# Editing an antibody Fv against a Lactococcus regulatory protein

The target is the phosphoenolpyruvate synthase regulatory protein of Lactococcus: MIISVFSYLRSASHQRTLNQTYFNRVAAIEFAVRYDDGKDPRGFKDADLVLLGISRTSKTPLSMYLANHNLKVANLPLLPEIPVPKEIYDVPKNKLIGLTTTISKLTDIRNNRLQALGLPEGSNYASIARIQGEINYANTIFEVLECPVINVDNRSIEEIAMLIQKKIRSSSSASFFSIPDIQMEVCLIT

The starting Fv, numbered sequentially along each chain, is: VH: EVQLQQSGPGLVKPSQTLSLTCAISGDSITNSNASWNWIRQSPSRGLEWLGRTFALYPRFNDYAVSVKSRITINPDTSKNQFSLQLNSVTPEDTAVYYCARLRREIIDGFRAVRMDVWGQGTMVTVSS VL: QAVVTQPASVSGSPGQSITISCTGTSSNIGRGNSVSWYQQHPGKAPKLIIYEVSLRASGISYRFSGSKSGNTASLTISGLQAEDEANYYCSSRSGGYSFGGGTKVTVL

All structures and binding outcomes here are computed predictions, not measurements.

(1) The first design makes the heavy-chain edits H:F60→W and H:D108→S. In silico, its affinity declines relative to the starting Fv, the initial incumbent. The larger ring keeps the contacts of H:F60 with target residues (written without a prefix) Y137, I141 and V144, and adds V84 and T140. H:108 remains peripheral. Elsewhere, H:R104 loses its bonds to N139 and E143 and H:I106 leaves V149, which may outweigh new contacts at H:G109 and H:F110.

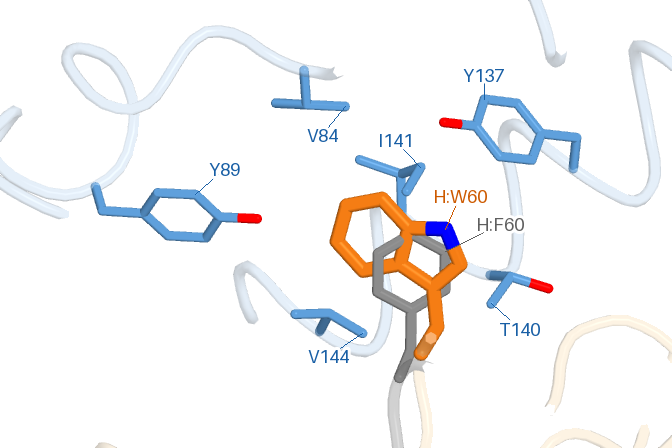
H:F60→W near V84, Y137, I141 and V144, with the old side chain gray, the new one orange and target residues blue. Each close-up shows one of several predicted models, with close polar atoms joined by dashes; the description keeps to bonds found in a majority of the models.

(2) The model suggests that H:F54→Y with H:D108→N severely hinders recognition of the target. In the incumbent, H:F54 lies against the helical residues T140, E143 and V144, while H:D108 only grazes R155 and L163. The variant cannot be placed reliably, so there are no new contacts to explain the loss.

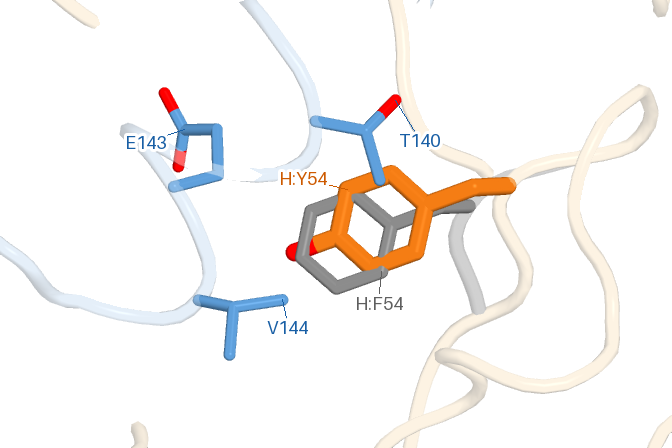
H:F54→Y with T140, E143 and V144.

(3) Given H:F54→Y and the light-chain edit L:R93→D, predicted binding drops sharply, again without a dependable complex. L:R93 forms a salt bridge with E146 in the incumbent, and aspartate would set like charges together. Repulsion is plausible, though its effect cannot be separated from that of the tyrosine.

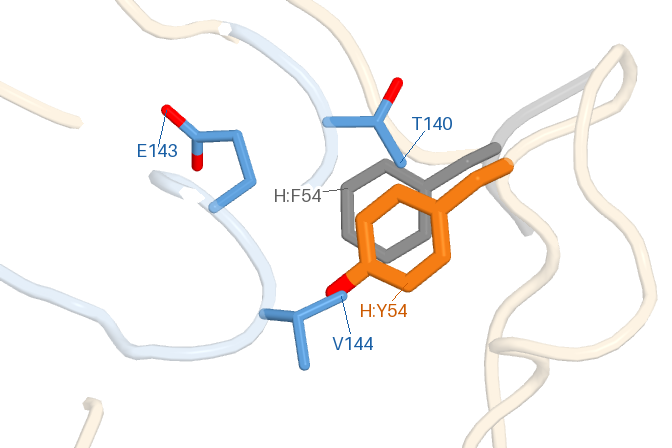
The site of H:F54→Y, beside T140, E143 and V144.

(4) With H:S32→H and H:R52→E, computed affinity falls far below the incumbent's. No trustworthy binding mode emerges, leaving only the old contacts as evidence. The small H:S32 hydrogen-bonds to N136, where histidine may fit poorly. H:R52 sits at the margin of E143, V144 and E146, an acidic patch likely to repel glutamate.

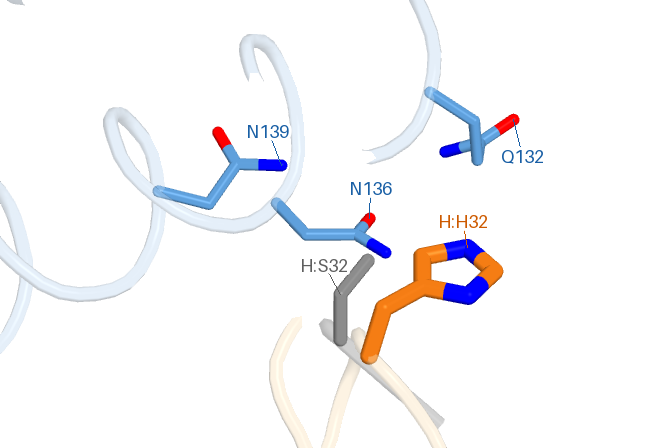
H:S32→H with Q132, N136 and N139.

(5) The model indicates that H:R104→F with L:R31→Y enhances recognition. In CDR-H3, phenylalanine gives up arginine's hydrogen bond to N139 and salt bridge to E143 but still rests against both residues. In CDR-L1, tyrosine settles against N94, whereas arginine only brushed S171. H:G109 also gains a backbone hydrogen bond with N151, although the contact of H:I106 with V149 and the salt bridge from L:R93 to E146 lapse. Aromatic packing may compensate for the lost polar bonds. Both edits are carried forward in the new incumbent.

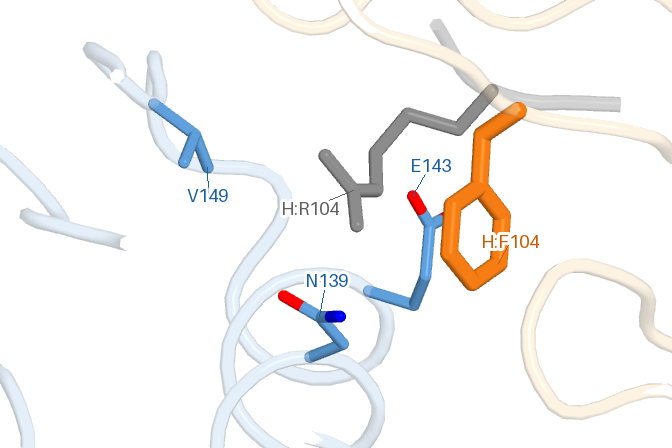
H:R104→F with N139, E143 and V149.

(6) Given H:L56→S and L:R93→H, modelled binding drops. H:56 loses only a glancing contact with N136. Histidine at L:93 still touches E146 and hydrogen-bonds to E143, but lacks arginine's salt bridge to E143 and backbone hydrogen bond to the target's K93. A largely neutral ring probably suits this acidic patch less well. H:Y57 also loses its hydrogen bond to G133.

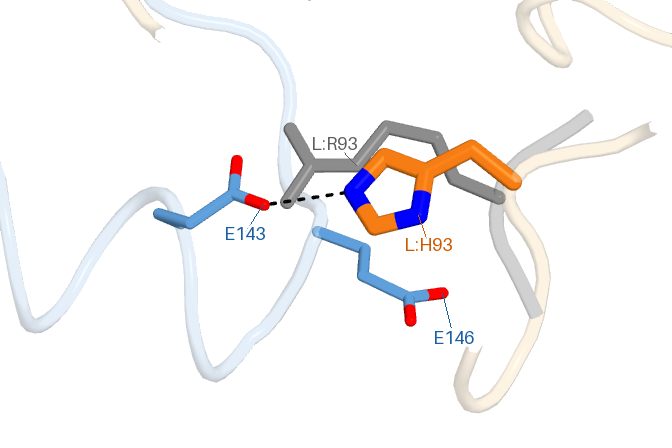
L:R93→H with E143 and E146.

(7) In silico, the variant bearing H:F60→Y and H:A112→V improves on the incumbent's affinity. Tyrosine retains the ring contacts with Y137 and I141, exchanges T140 for V84 and V144, and hydrogen-bonds to both Y137 and the backbone of V84. Its hydroxyl thus appears to find polar partners at the rim of a hydrophobic patch between helix and loop. H:112 makes no lasting contact before or after, though an indirect contribution remains possible. This design becomes the incumbent.

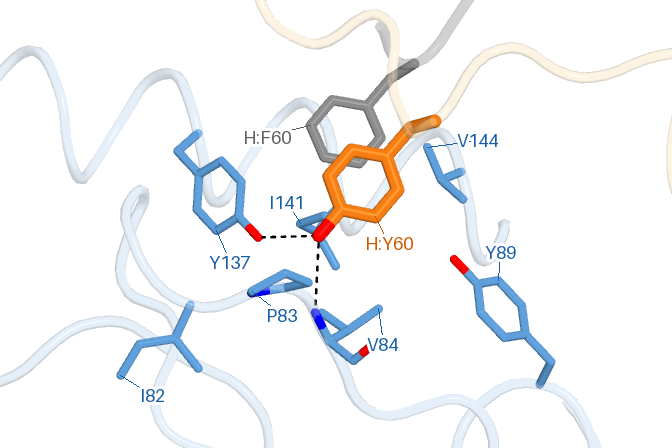
H:F60→Y among P83, V84, Y137, I141 and V144.

(8) The model suggests that L:G32→Y with L:G96→K has little effect on recognition. The tyrosine, at a previously unengaged position, touches E146 and hydrogen-bonds to its backbone, while L:96 keeps its own backbone bond to E146. The added contacts bring no evident benefit, and the incumbent stands.

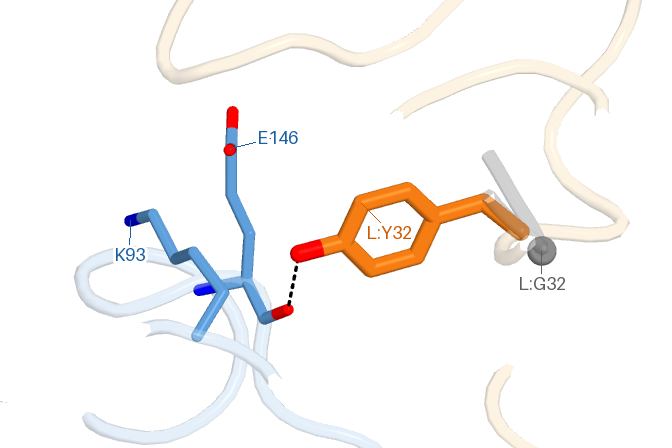
L:G32→Y with the target's K93 and E146.

(9) With L:Y31→M and L:R93→A, binding is predicted to drop. Methionine fails to hold the contacts that the tyrosine ring makes with K93, N94 and S171. Alanine scarcely reaches E146 and cannot replace arginine's salt bridges to E143 and E146. Either loss could account for the decline.

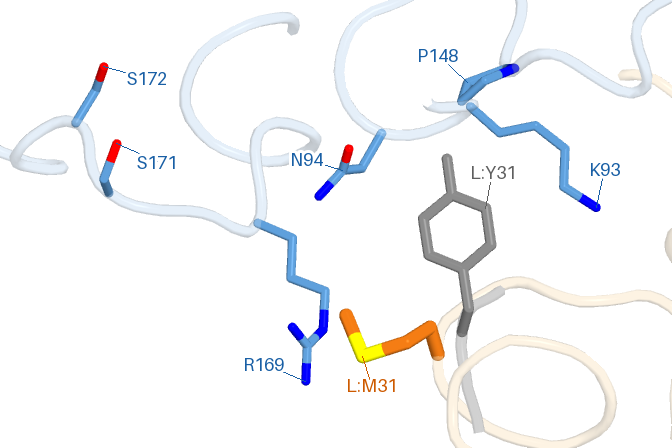
L:Y31→M with K93, N94, P148 and S171.

(10) The design carrying H:E105→D and L:G96→K has a computed affinity on par with the incumbent's. Neither acid at H:105 engages the target consistently. At L:96, the backbone hydrogen bond to E146 gives way to a marginal contact, and the lysine forms no salt bridge. Neither edit is kept.

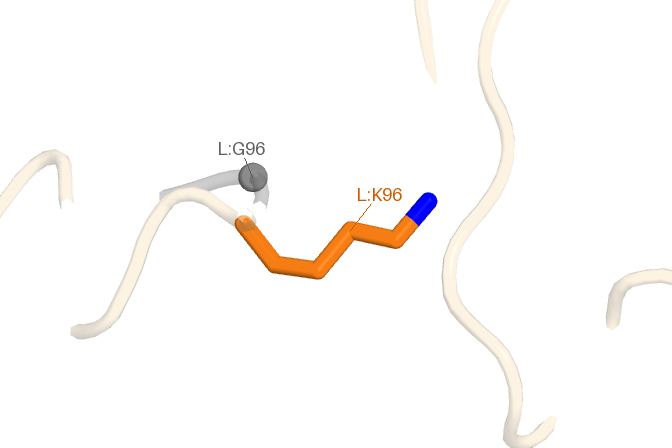
L:G96→K, with the old binder laid onto the new pose and no target residue near enough to draw.

(11) According to the model, H:Y60→V with L:R93→K hinders recognition. The short valine reaches only I141, forfeiting tyrosine's hydrogen bonds and its packing against V84, Y137 and V144. Lysine preserves the salt bridge to E146 but meets E143 through a hydrogen bond to its backbone. The missing ring is a likely cause, though the lysine may contribute.

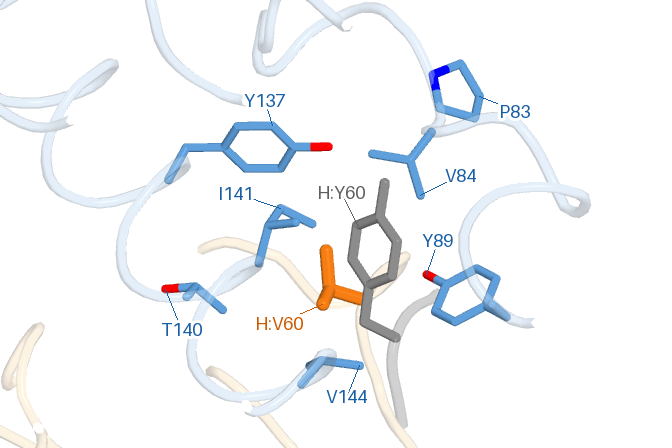
H:Y60→V with V84, Y137, I141 and V144.

(12) Given L:S94→A and L:G96→K, expected binding stays level. L:94 only skims E146 with either side chain, and L:96 again loses its backbone bond to that residue. This stretch of CDR-L3 seems tolerant of such changes, and the incumbent is retained.

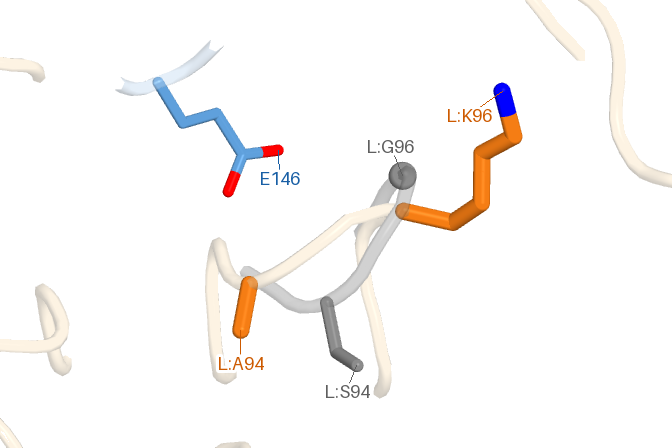
L:S94→A and L:G96→K near E146, with the old binder laid onto the new pose.

(13) In silico, H:Y60→K with H:R111→F lowers affinity steeply relative to the incumbent. Lysine trades all of tyrosine's contacts for a hydrogen bond to Y89. Phenylalanine at H:111 keeps V149 and gains N139, but loses arginine's salt bridge to E143 and its packing against F142 and E146. The binder shifts on the target, perhaps because two anchoring sites are disturbed together.

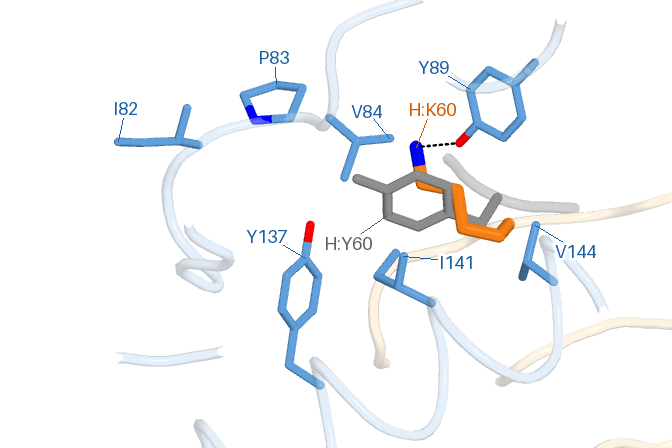
H:Y60→K with V84, Y89, Y137 and I141.

(14) The model suggests that H:Y57→I with L:N33→W impairs recognition. Isoleucine touches Y137 and T140 as tyrosine did, so its contacts offer no explanation. Tryptophan loses asparagine's hydrogen bond to K93 and makes only faint contact, while nearby L:Y31 parts from S171. The bulky ring may unsettle the fit of CDR-L1.

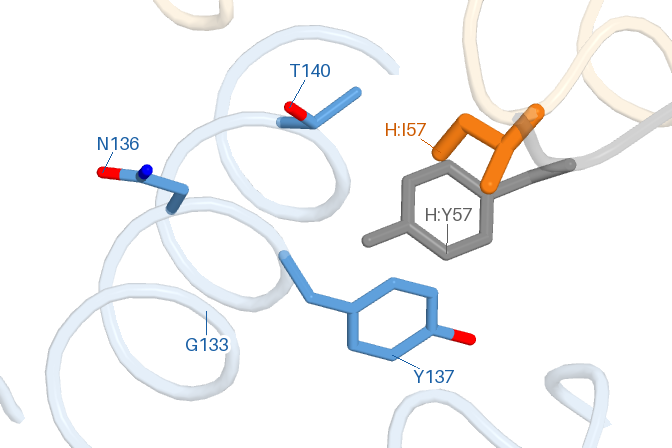
H:Y57→I with G133, N136, Y137 and T140.

(15) Given H:S32→A and the reversion H:F104→R, predicted binding drops markedly. Alanine still touches N136 but has no hydroxyl with which to bond to it. Arginine recovers its salt bridge to E143 and loses the contact with T140, while H:R111 loses its own bridge to E143 and H:I106 leaves V149. The arginines may compete for one carboxylate, although the lost serine bond could matter as much.

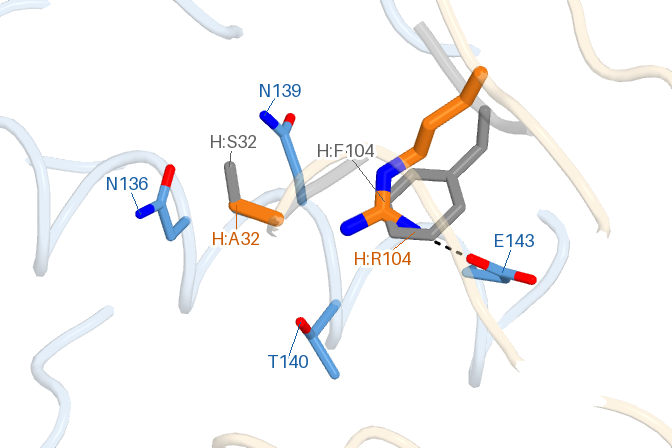
H:F104→R and H:S32→A with N136, N139, T140 and E143, the old binder laid onto the new pose.

(16) With H:R52→Y and the reversion H:Y60→F, computed affinity declines from the incumbent's. Phenylalanine still lies against Y137, I141 and V144, but loses V84 and the hydrogen bond to Y137. Tyrosine at H:52 replaces a salt bridge to E143 with a slight touch on V144. The result is consistent with a role for the H:60 hydroxyl, the H:52 charge, or both.

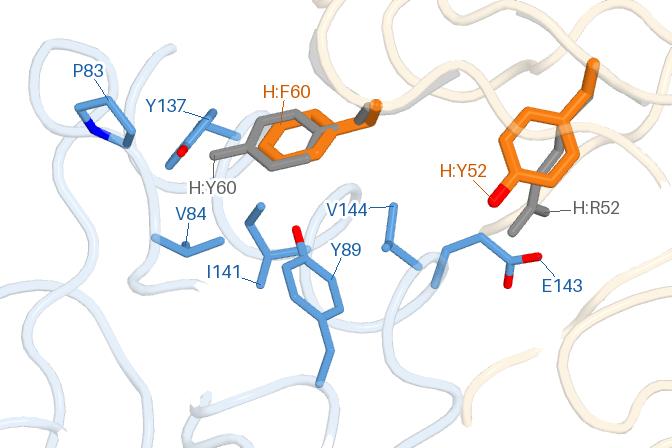
H:Y60→F and H:R52→Y with V84, Y137, I141, E143 and V144.

(17) The model suggests that H:F54→Y with H:I106→V leaves recognition essentially unchanged. Tyrosine covers T140, E143 and V144 as phenylalanine does, and valine keeps T100 while exchanging V149 for N139. Tyrosine is therefore tolerated at H:54 here, so the large losses in designs 2 and 3 may reflect the accompanying edits or the earlier background. The incumbent remains.

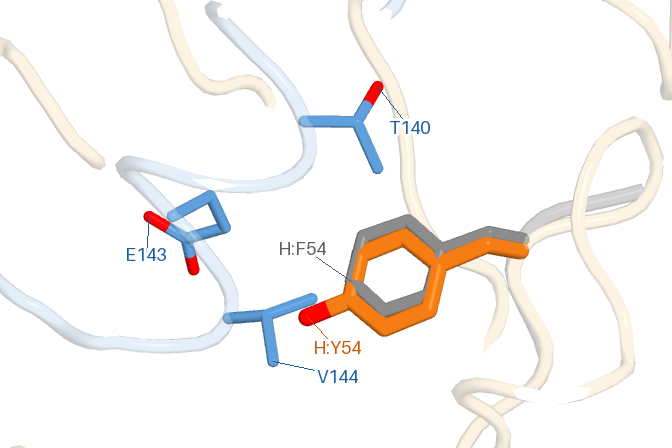
H:F54→Y alongside T140, E143 and V144.

The best design overall is design 7, which carries H:F60→Y, H:R104→F, H:A112→V and L:R31→Y. It has a confidently modelled interface and is predicted to bind far better than the starting Fv.

Its sequence is: VH: EVQLQQSGPGLVKPSQTLSLTCAISGDSITNSNASWNWIRQSPSRGLEWLGRTFALYPRYNDYAVSVKSRITINPDTSKNQFSLQLNSVTPEDTAVYYCARLRFEIIDGFRVVRMDVWGQGTMVTVSS VL: QAVVTQPASVSGSPGQSITISCTGTSSNIGYGNSVSWYQQHPGKAPKLIIYEVSLRASGISYRFSGSKSGNTASLTISGLQAEDEANYYCSSRSGGYSFGGGTKVTVL

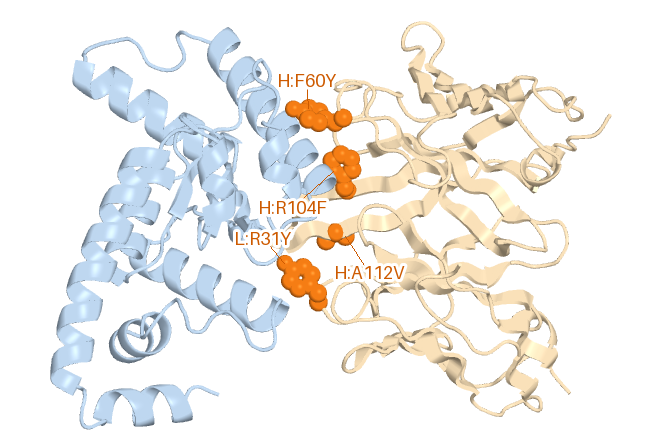
The final complex, with the target pale blue, the binder pale orange and side chains that differ from the start shown as orange spheres.

Because every design pairs two edits, preferences at single positions remain inferences. The predictions favor aromatic side chains along the target's helix from N136 to V144. These are chiefly tyrosine at H:60, which also bonds to the loop at V84, and phenylalanine at H:104, supported by rings at H:54 and H:57. Around E143 and E146 they favor positive charge, supplied by arginines at H:52, H:111 and L:93. At the edges they favor tyrosine at L:31 against K93 and N94, small hydrogen-bonding residues at H:32 and L:33, and an aliphatic residue at H:106.

Added bulk at L:32 or charge at L:96 offers no predicted gain. The changes to avoid, by these predictions, are replacing tyrosine at H:60, restoring arginine at H:104, neutralizing or reversing the charges that face the acidic patch, and giving up the small polar side chains that bond to N136 and K93.